# Mutating a minibinder against an HD domain protein

The target is an HD domain-containing protein from the Terrabacteria group.

Target sequence: VPDSSLCKKATELVLELSPKFLFNHCLRTYKFGGLLAQREAMKFDPELFYLGAIFHDLGLTERCDHGHSFEVDSANAADEFLTHHGYPKEKIDIVREAIVLHTSVLAEEKQPEIALVHFGAGFDVGAFH

Starting binder: SRRFYREFIREMKPITVGALSFFARQGDKDARELLRVFNMLFELNAESRKELLEELKKKNPKVYEFAMKILKIIHEEYRRRLRRRQ

Co-folded model of the target and the binder:
């Protein structure tokens, strides 16, 4: 977890709303994406990457399911939280895009934080089949 | 092989999610819960999928039984395609 008050508060919210196994998947998304970034010597903003990873499945929770695709519901929940905490709009847009695209190969060509959420989530699903 | 399985799941995910979304949009609360369950199943690794299903069985046995019936259909189709490949 990055050493930032915002990331700690985001973690607390996601842990509160998510079943343990889903929260752990989101945390492993960050860990696996971070390992890939280290191996590839990628530069990235740890806070943006973490926020994308930790929020990316929040739309699968009862509280955050509003009947859109779970990717969109997750992004909207993240946006609401980040807006409430005064996070800059440009950064919120990056986090939203990382979440919306995390199941899509289109994420691979985006900035590092977006690509890393995609790779980390995909690696977690694939590594343990 | 792993590639054959992954391609099968890529095909089955939108079919399963699409069908459940159709019924969920009509207000079927069991279908709405099933939709969340199946989106999670497709998002999670095998250990987490087992934990999800164990929790579901305890908290909502009716939805669990529907989930298991759907999983059986998916698994039977996978086995059928695997046999044709051989």
């Amino acid at each position: 977890v990055p050493d930032s008050s915002l990331c700690k508060k985001a973690t607390e919210l996601v842990l509160e709303l998510s079943p343990k196994f889903l929260f752990n998947h989101c945390l492993r998304t960050y860990k696996f994406g971070g390992l890939l970034a280290q191996r590839e010597a990628m530069k990235f903003d740890p806070e943006l990457f973490y926020l994308g990873a930790i929020f990316h499945d929040l739309g699968l929770t009862e509280r955050c399911d509003h009947g859109h695709s779970f990717e969109v519901d997750s992004a909207n929940a993240a946006d609401e939280f980040l807006t409430h905490h005064g996070y800059p709009k440009e950064k919120i847009d990056i986090v939203r895009e990382a979440i919306v695209l995390h199941t899509s190969v289109l994420a691979e060509e985006k900035q590092p934080e977006i690509a890393l959420v995609h790779f980390g989530a995909g690696f977690d699903v694939g590594a343990f089949h | 092989s792993r590639r054959f399985y992954r391609e099968f799941i890529r095909e089955m995910k939108p079919i399963t999610v699409g069908a459940l979304s159709f019924f969920a949009r009509q207000g079927d609360k069991d279908a709405r819960e099933l939709l969340r369950v199946f989106n999670m199943l497709f998002e999670l690794n095998a250990e987490s999928r087992k934990e999800l299903l164990e929790e579901l069985k305890k908290k909502n046995p009716k939805v669990y039984e529907f989930a298991m019936k759907i999983l059986k259909i998916i698994h039977e189709e996978y086995r059928r395609r695997l046999r044709r490949r051989q």

All structures and binding outcomes here are computer predictions, not measurements.

## Binder helices 2 and 3

What does M40→D do to the starting binder, our first reference? Its M40, in helix 2, packs against target F21 and L60. Predicted affinity is lower, and the candidate has no reliable pose. A charged carboxylate probably makes a poor replacement for methionine between these hydrophobic side chains.

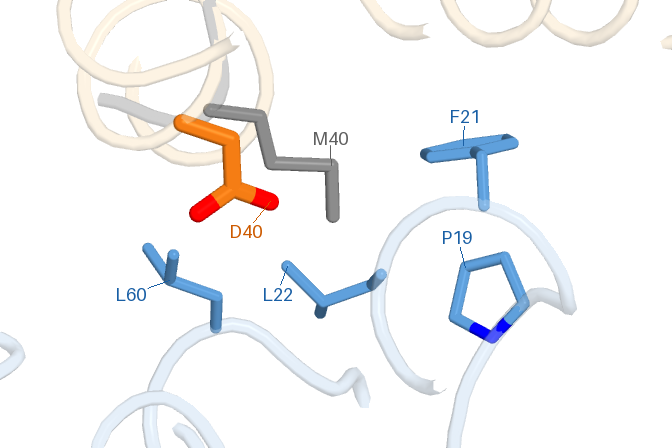
M40→D overlaid on the reference pose near target F21 and L60, with the old side chain gray, the new one orange and target residues blue. Here and below, any dashes link polar atoms that lie close in one sampled model; some don't hold up in repeat predictions, and the text doesn't count them.

How does I9→M + E51→D + L52→A fare? Binder I9, in helix 1, makes no steady target contact, while E51 and L52, in helix 3, both rest on target F21. The result is a large predicted loss, with no dependable pose. Shorter side chains may leave F21 poorly covered, but no single mutation can be blamed.

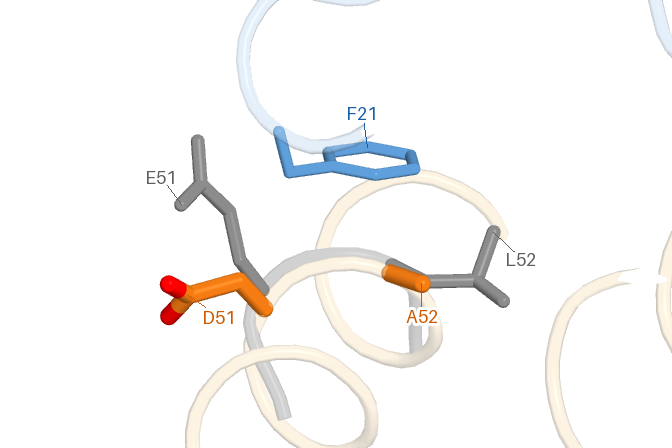
E51→D + L52→A overlaid on the reference pose beside target F21.

What happens with R36→Y? In helix 2, binder R36 forms salt bridges with target E62 and D65 and packs against D65. The candidate comes out far behind in the prediction, and its placement is uncertain. Tyrosine has no positive charge, which likely matters beside this acidic patch.

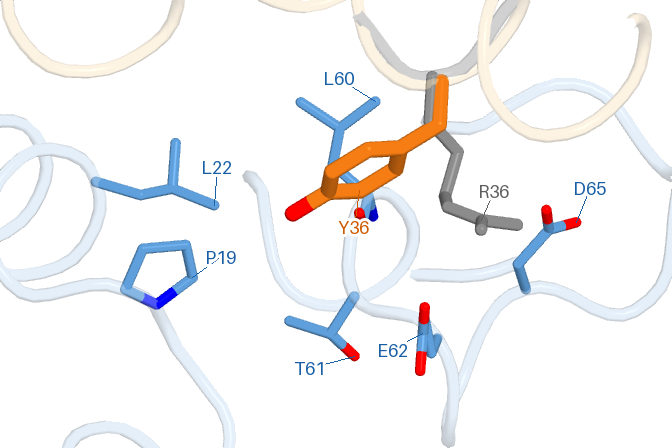
R36→Y overlaid on the reference pose near target L60, E62 and D65.

Does R49→N change anything? Binder R49, in helix 3, only grazes target H129. Predicted affinity is much lower, and no clear pose emerges. So faint an original contact does not explain the size of the loss.

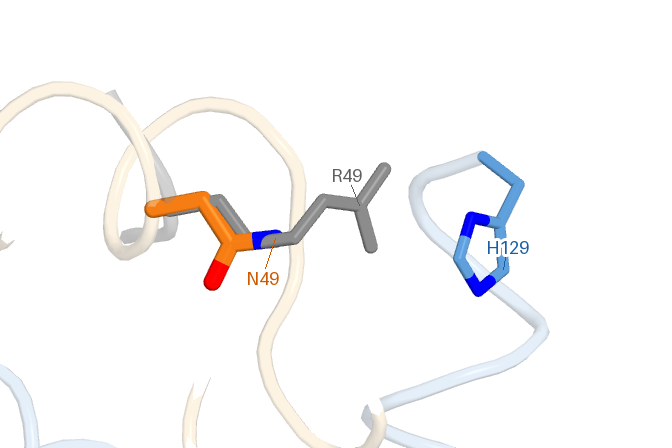
R49→N overlaid on the reference pose near target H129.

What about E51→I alone, where the binder's glutamate lies against target F21? This brings a large predicted loss and no trustworthy pose. Although isoleucine is hydrophobic, its branched shape may fit badly, or the glutamate's charge may matter in a way the contacts do not show.

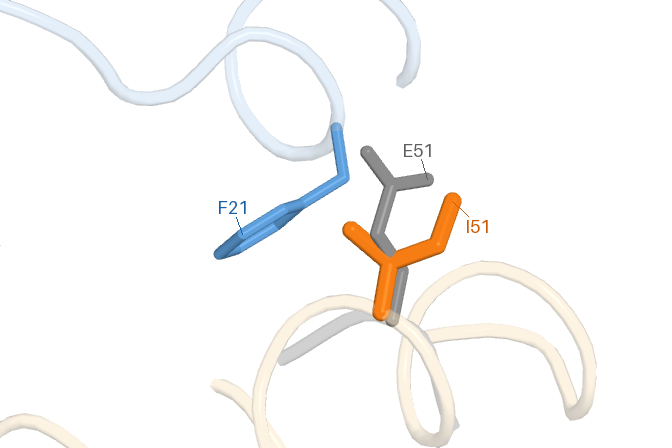
E51→I overlaid on the reference pose beside target F21.

How does M40→F + R49→H + L52→W compare? Binder M40 packs on target F21 and L60, R49 brushes H129, and L52 packs on F21. The prediction puts this candidate far behind, without a settled pose. Bulky rings might crowd F21, but replacing R49 could also account for the result.

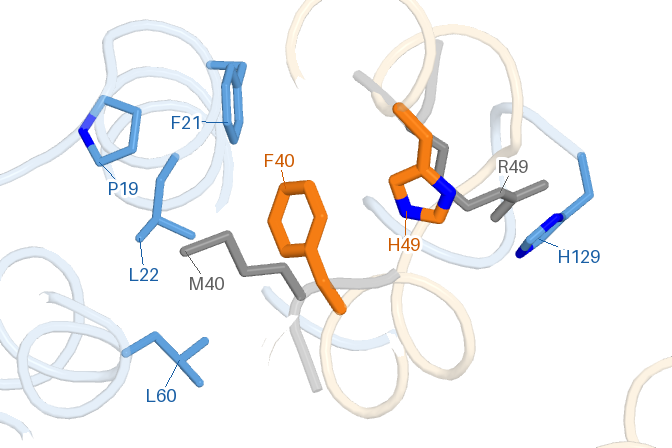
M40→F + R49→H overlaid on the reference pose near target F21, L60 and H129.

What follows from E51→W, another replacement for the binder glutamate on target F21? Predicted affinity is far lower, and the pose is unreliable. With both isoleucine and tryptophan behind glutamate, adding hydrophobic surface does not appear to suit this position. The starting binder remains the reference.

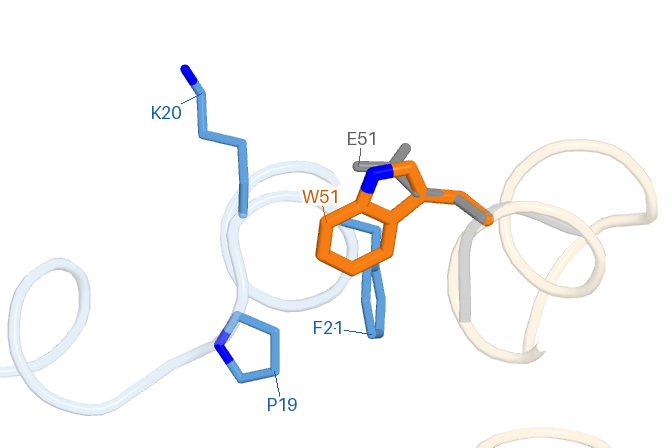
E51→W overlaid on the reference pose near target P19, K20 and F21.

## Around target D57 and F21

What is the effect of E43→N? Binder E43, in helix 2, hydrogen-bonds to target H102 and packs on F70 and D57, close to the negative charge of D57. This candidate comes out ahead in the prediction and becomes the reference. N43 only skims target H25, F70, T103 and V125, while binder R36 picks up packing on L60. Relief of charge repulsion may outweigh the lost hydrogen bond in this setting.

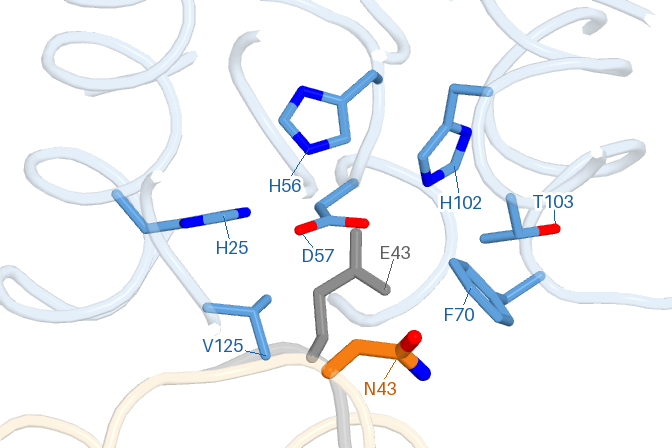
E43→N among target H25, D57, F70 and H102.

Where does E55→W lead? In the current reference, binder E55, in helix 3, makes only glancing contact with target P19 and F21. The outcome is a large predicted gain, and the mutation is carried forward. W55 packs against both residues, and binder N45 gains a hydrogen bond to target D124. The broad indole ring probably covers proline and phenylalanine surfaces that glutamate left exposed.

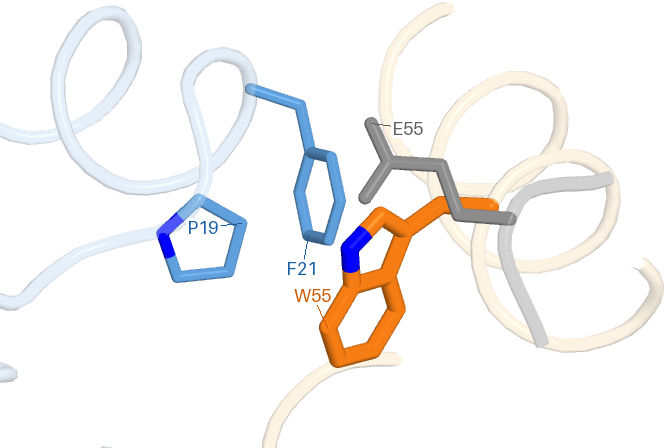
E55→W beside target P19 and F21.

## The charged contacts

What does R36→K do? Binder R36 now packs on target L60, E62 and D65, with a salt bridge to D65. Predicted affinity is much lower. K36 keeps the bridge and the packing on L60 and D65, but no longer packs on E62. Charge alone seems insufficient, and arginine's reach and flat guanidinium group may be what this patch favors.

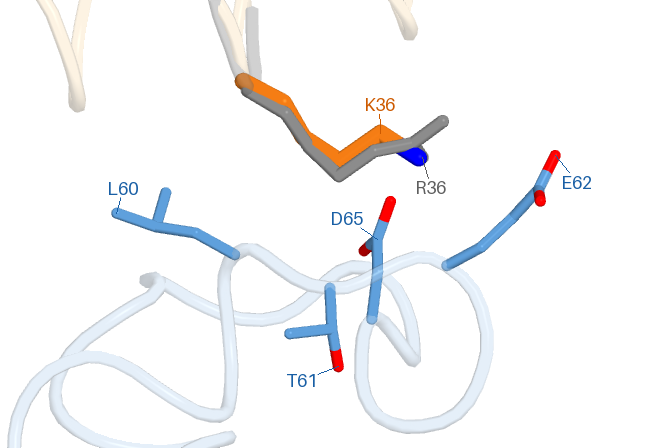
R36→K near target L60, E62 and D65.

How does N43→E + S48→D + K59→R fare? Binder N43 lightly touches target H25, F70, T103 and V125. In helix 3, S48 hydrogen-bonds to target R28, and K59 grazes target E62. Together the mutations give a predicted gain, making this candidate the reference.

D48 forms a salt bridge with R28 and packs on F21, though it sits near the negative target D124. R59 forms a salt bridge with E62. E43 regains its H102 hydrogen bond and its packing on D57 and F70, along with the charge conflict at D57. Binder M40 loses its packing on target L22, and N45 its bond to D124. The new bridges plausibly outweigh these costs, but no mutation is isolated, so the return to glutamate cannot be credited.

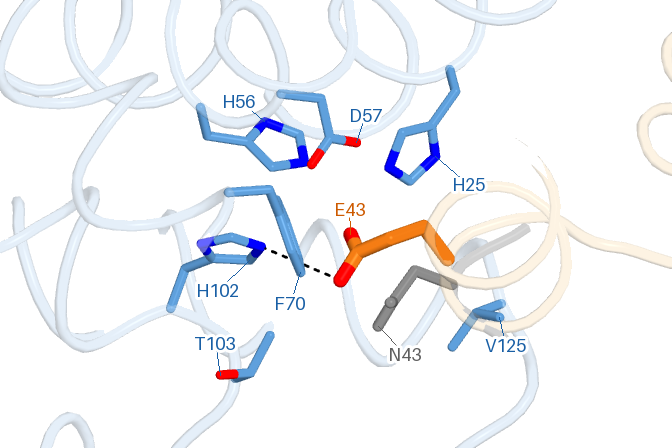
N43→E among target H25, D57, F70 and H102.

## The binder loop and its flanking helices

What comes of L44→V? Binder L44, in the loop between helices 2 and 3, packs on target F21 and H25. The candidate falls far behind in the prediction. V44 still touches H25 but loses F21, while binder N45 recovers its hydrogen bond to target D124. Valine is probably too short to span both rings.

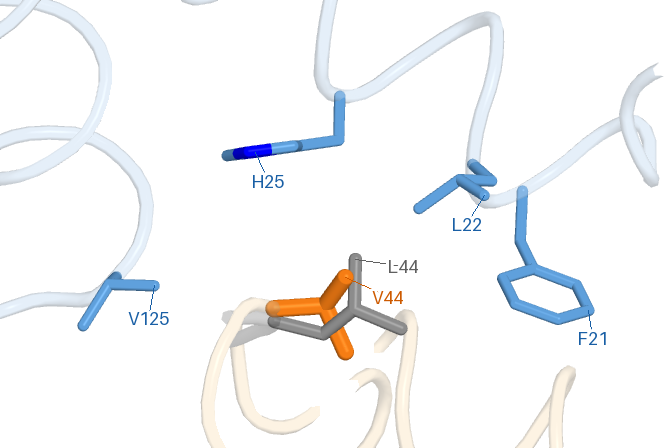
L44→V near target F21 and H25.

How does R36→Y behave in this reference, where the binder's arginine packs on target L60 and D65 and forms a salt bridge with D65? Predicted affinity is far lower. The binder adopts a different pose, with Y36 hydrogen-bonding to target D57 and packing on D57, L60 and F70. These contacts apparently cannot make up for arginine's hold on the acidic patch.

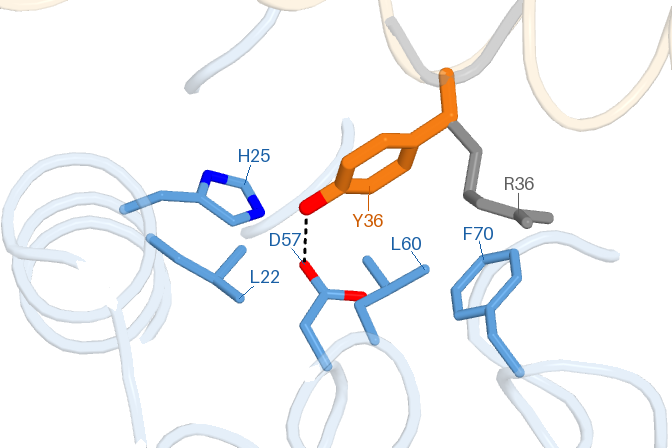
R36→Y near target D57, L60 and F70, with the old binder overlaid on the new pose.

And R49→K, when binder R49 now only brushes target V125? Here there is a predicted loss. K49 has no steady target contact, binder E43 stops packing on target D57, and R36 gains a hydrogen bond to the backbone of target L60. The contacts offer no clear reason, though R49 may help position its neighbors.

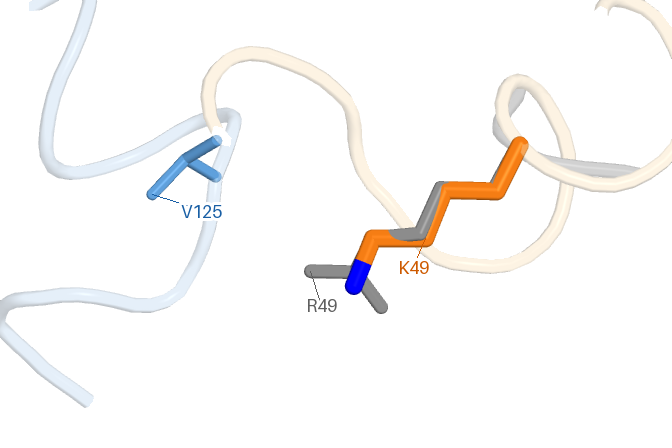
R49→K near target V125.

What does R32→Y bring? Binder R32, in helix 2, forms a salt bridge with target D65 and hydrogen-bonds to its backbone. The prediction leaves this candidate far behind, with no reliable pose. Tyrosine cannot form that bridge, so an anchor on the target loop is probably lost.

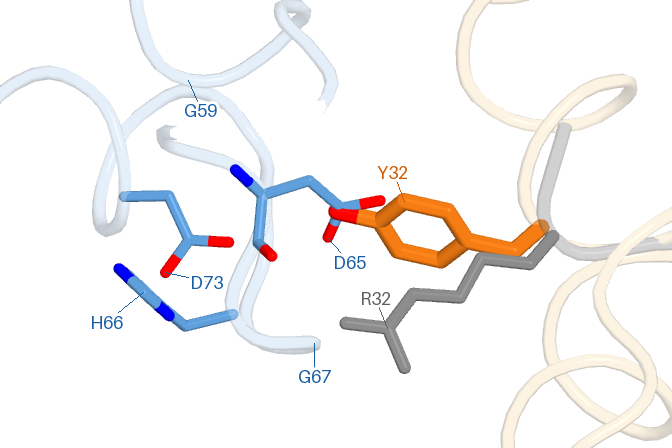
R32→Y overlaid on the reference pose near target D65, H66 and G67.

What is the effect of L52→P, at the binder leucine that packs on target F21? Predicted affinity is much lower, and the pose is uncertain. Proline removes leucine's hydrophobic reach and lacks a backbone NH, so it may both uncover F21 and distort helix 3.

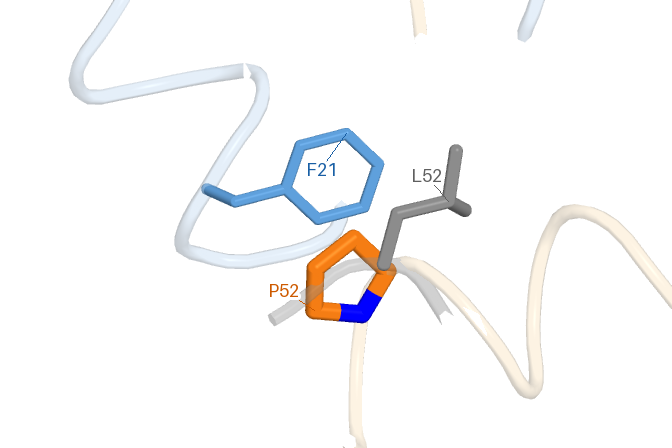
L52→P overlaid on the reference pose beside target F21.

## What the target wants

The best design carries S48→D + E55→W + K59→R, with position 43 back to its original glutamate. Its modelled interface is confident, and its predicted affinity is much higher than the starting binder's.

Final binder: SRRFYREFIREMKPITVGALSFFARQGDKDARELLRVFNMLFELNAEDRKELLEWLKKRNPKVYEFAMKILKIIHEEYRRRLRRRQ

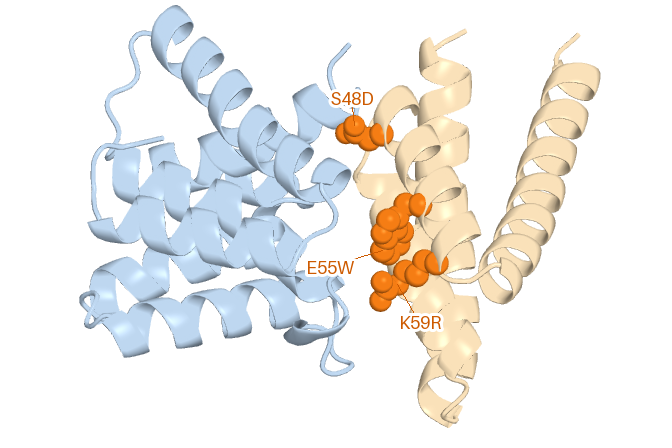
The final complex, with the target pale blue, the binder pale orange and side chains that differ from the start shown as orange spheres.

The predictions favor a close-fitting shell around target F21, built from binder M40, L44, E51, L52 and W55. Tryptophan at 55, which also covers target P19, gives the clearest predicted gain. Elsewhere in the shell they favor methionine at 40, leucine at 44 and 52, and glutamate at 51.

They also favor arginines at binder positions 32 and 36 against target D65, and at 49 for reasons the contacts leave unclear. Binder D48 and R59 pair with target R28 and E62, though their support comes only from a combined change. Position 43 accommodates asparagine or glutamate, with asparagine ahead in the only isolated prediction.

The changes predicted to weaken binding, and so to avoid, are an acid at 40, a shorter side chain at 44, isoleucine or tryptophan at 51, proline at 52, and replacement of R32, R36 or R49, even by lysine at the latter two.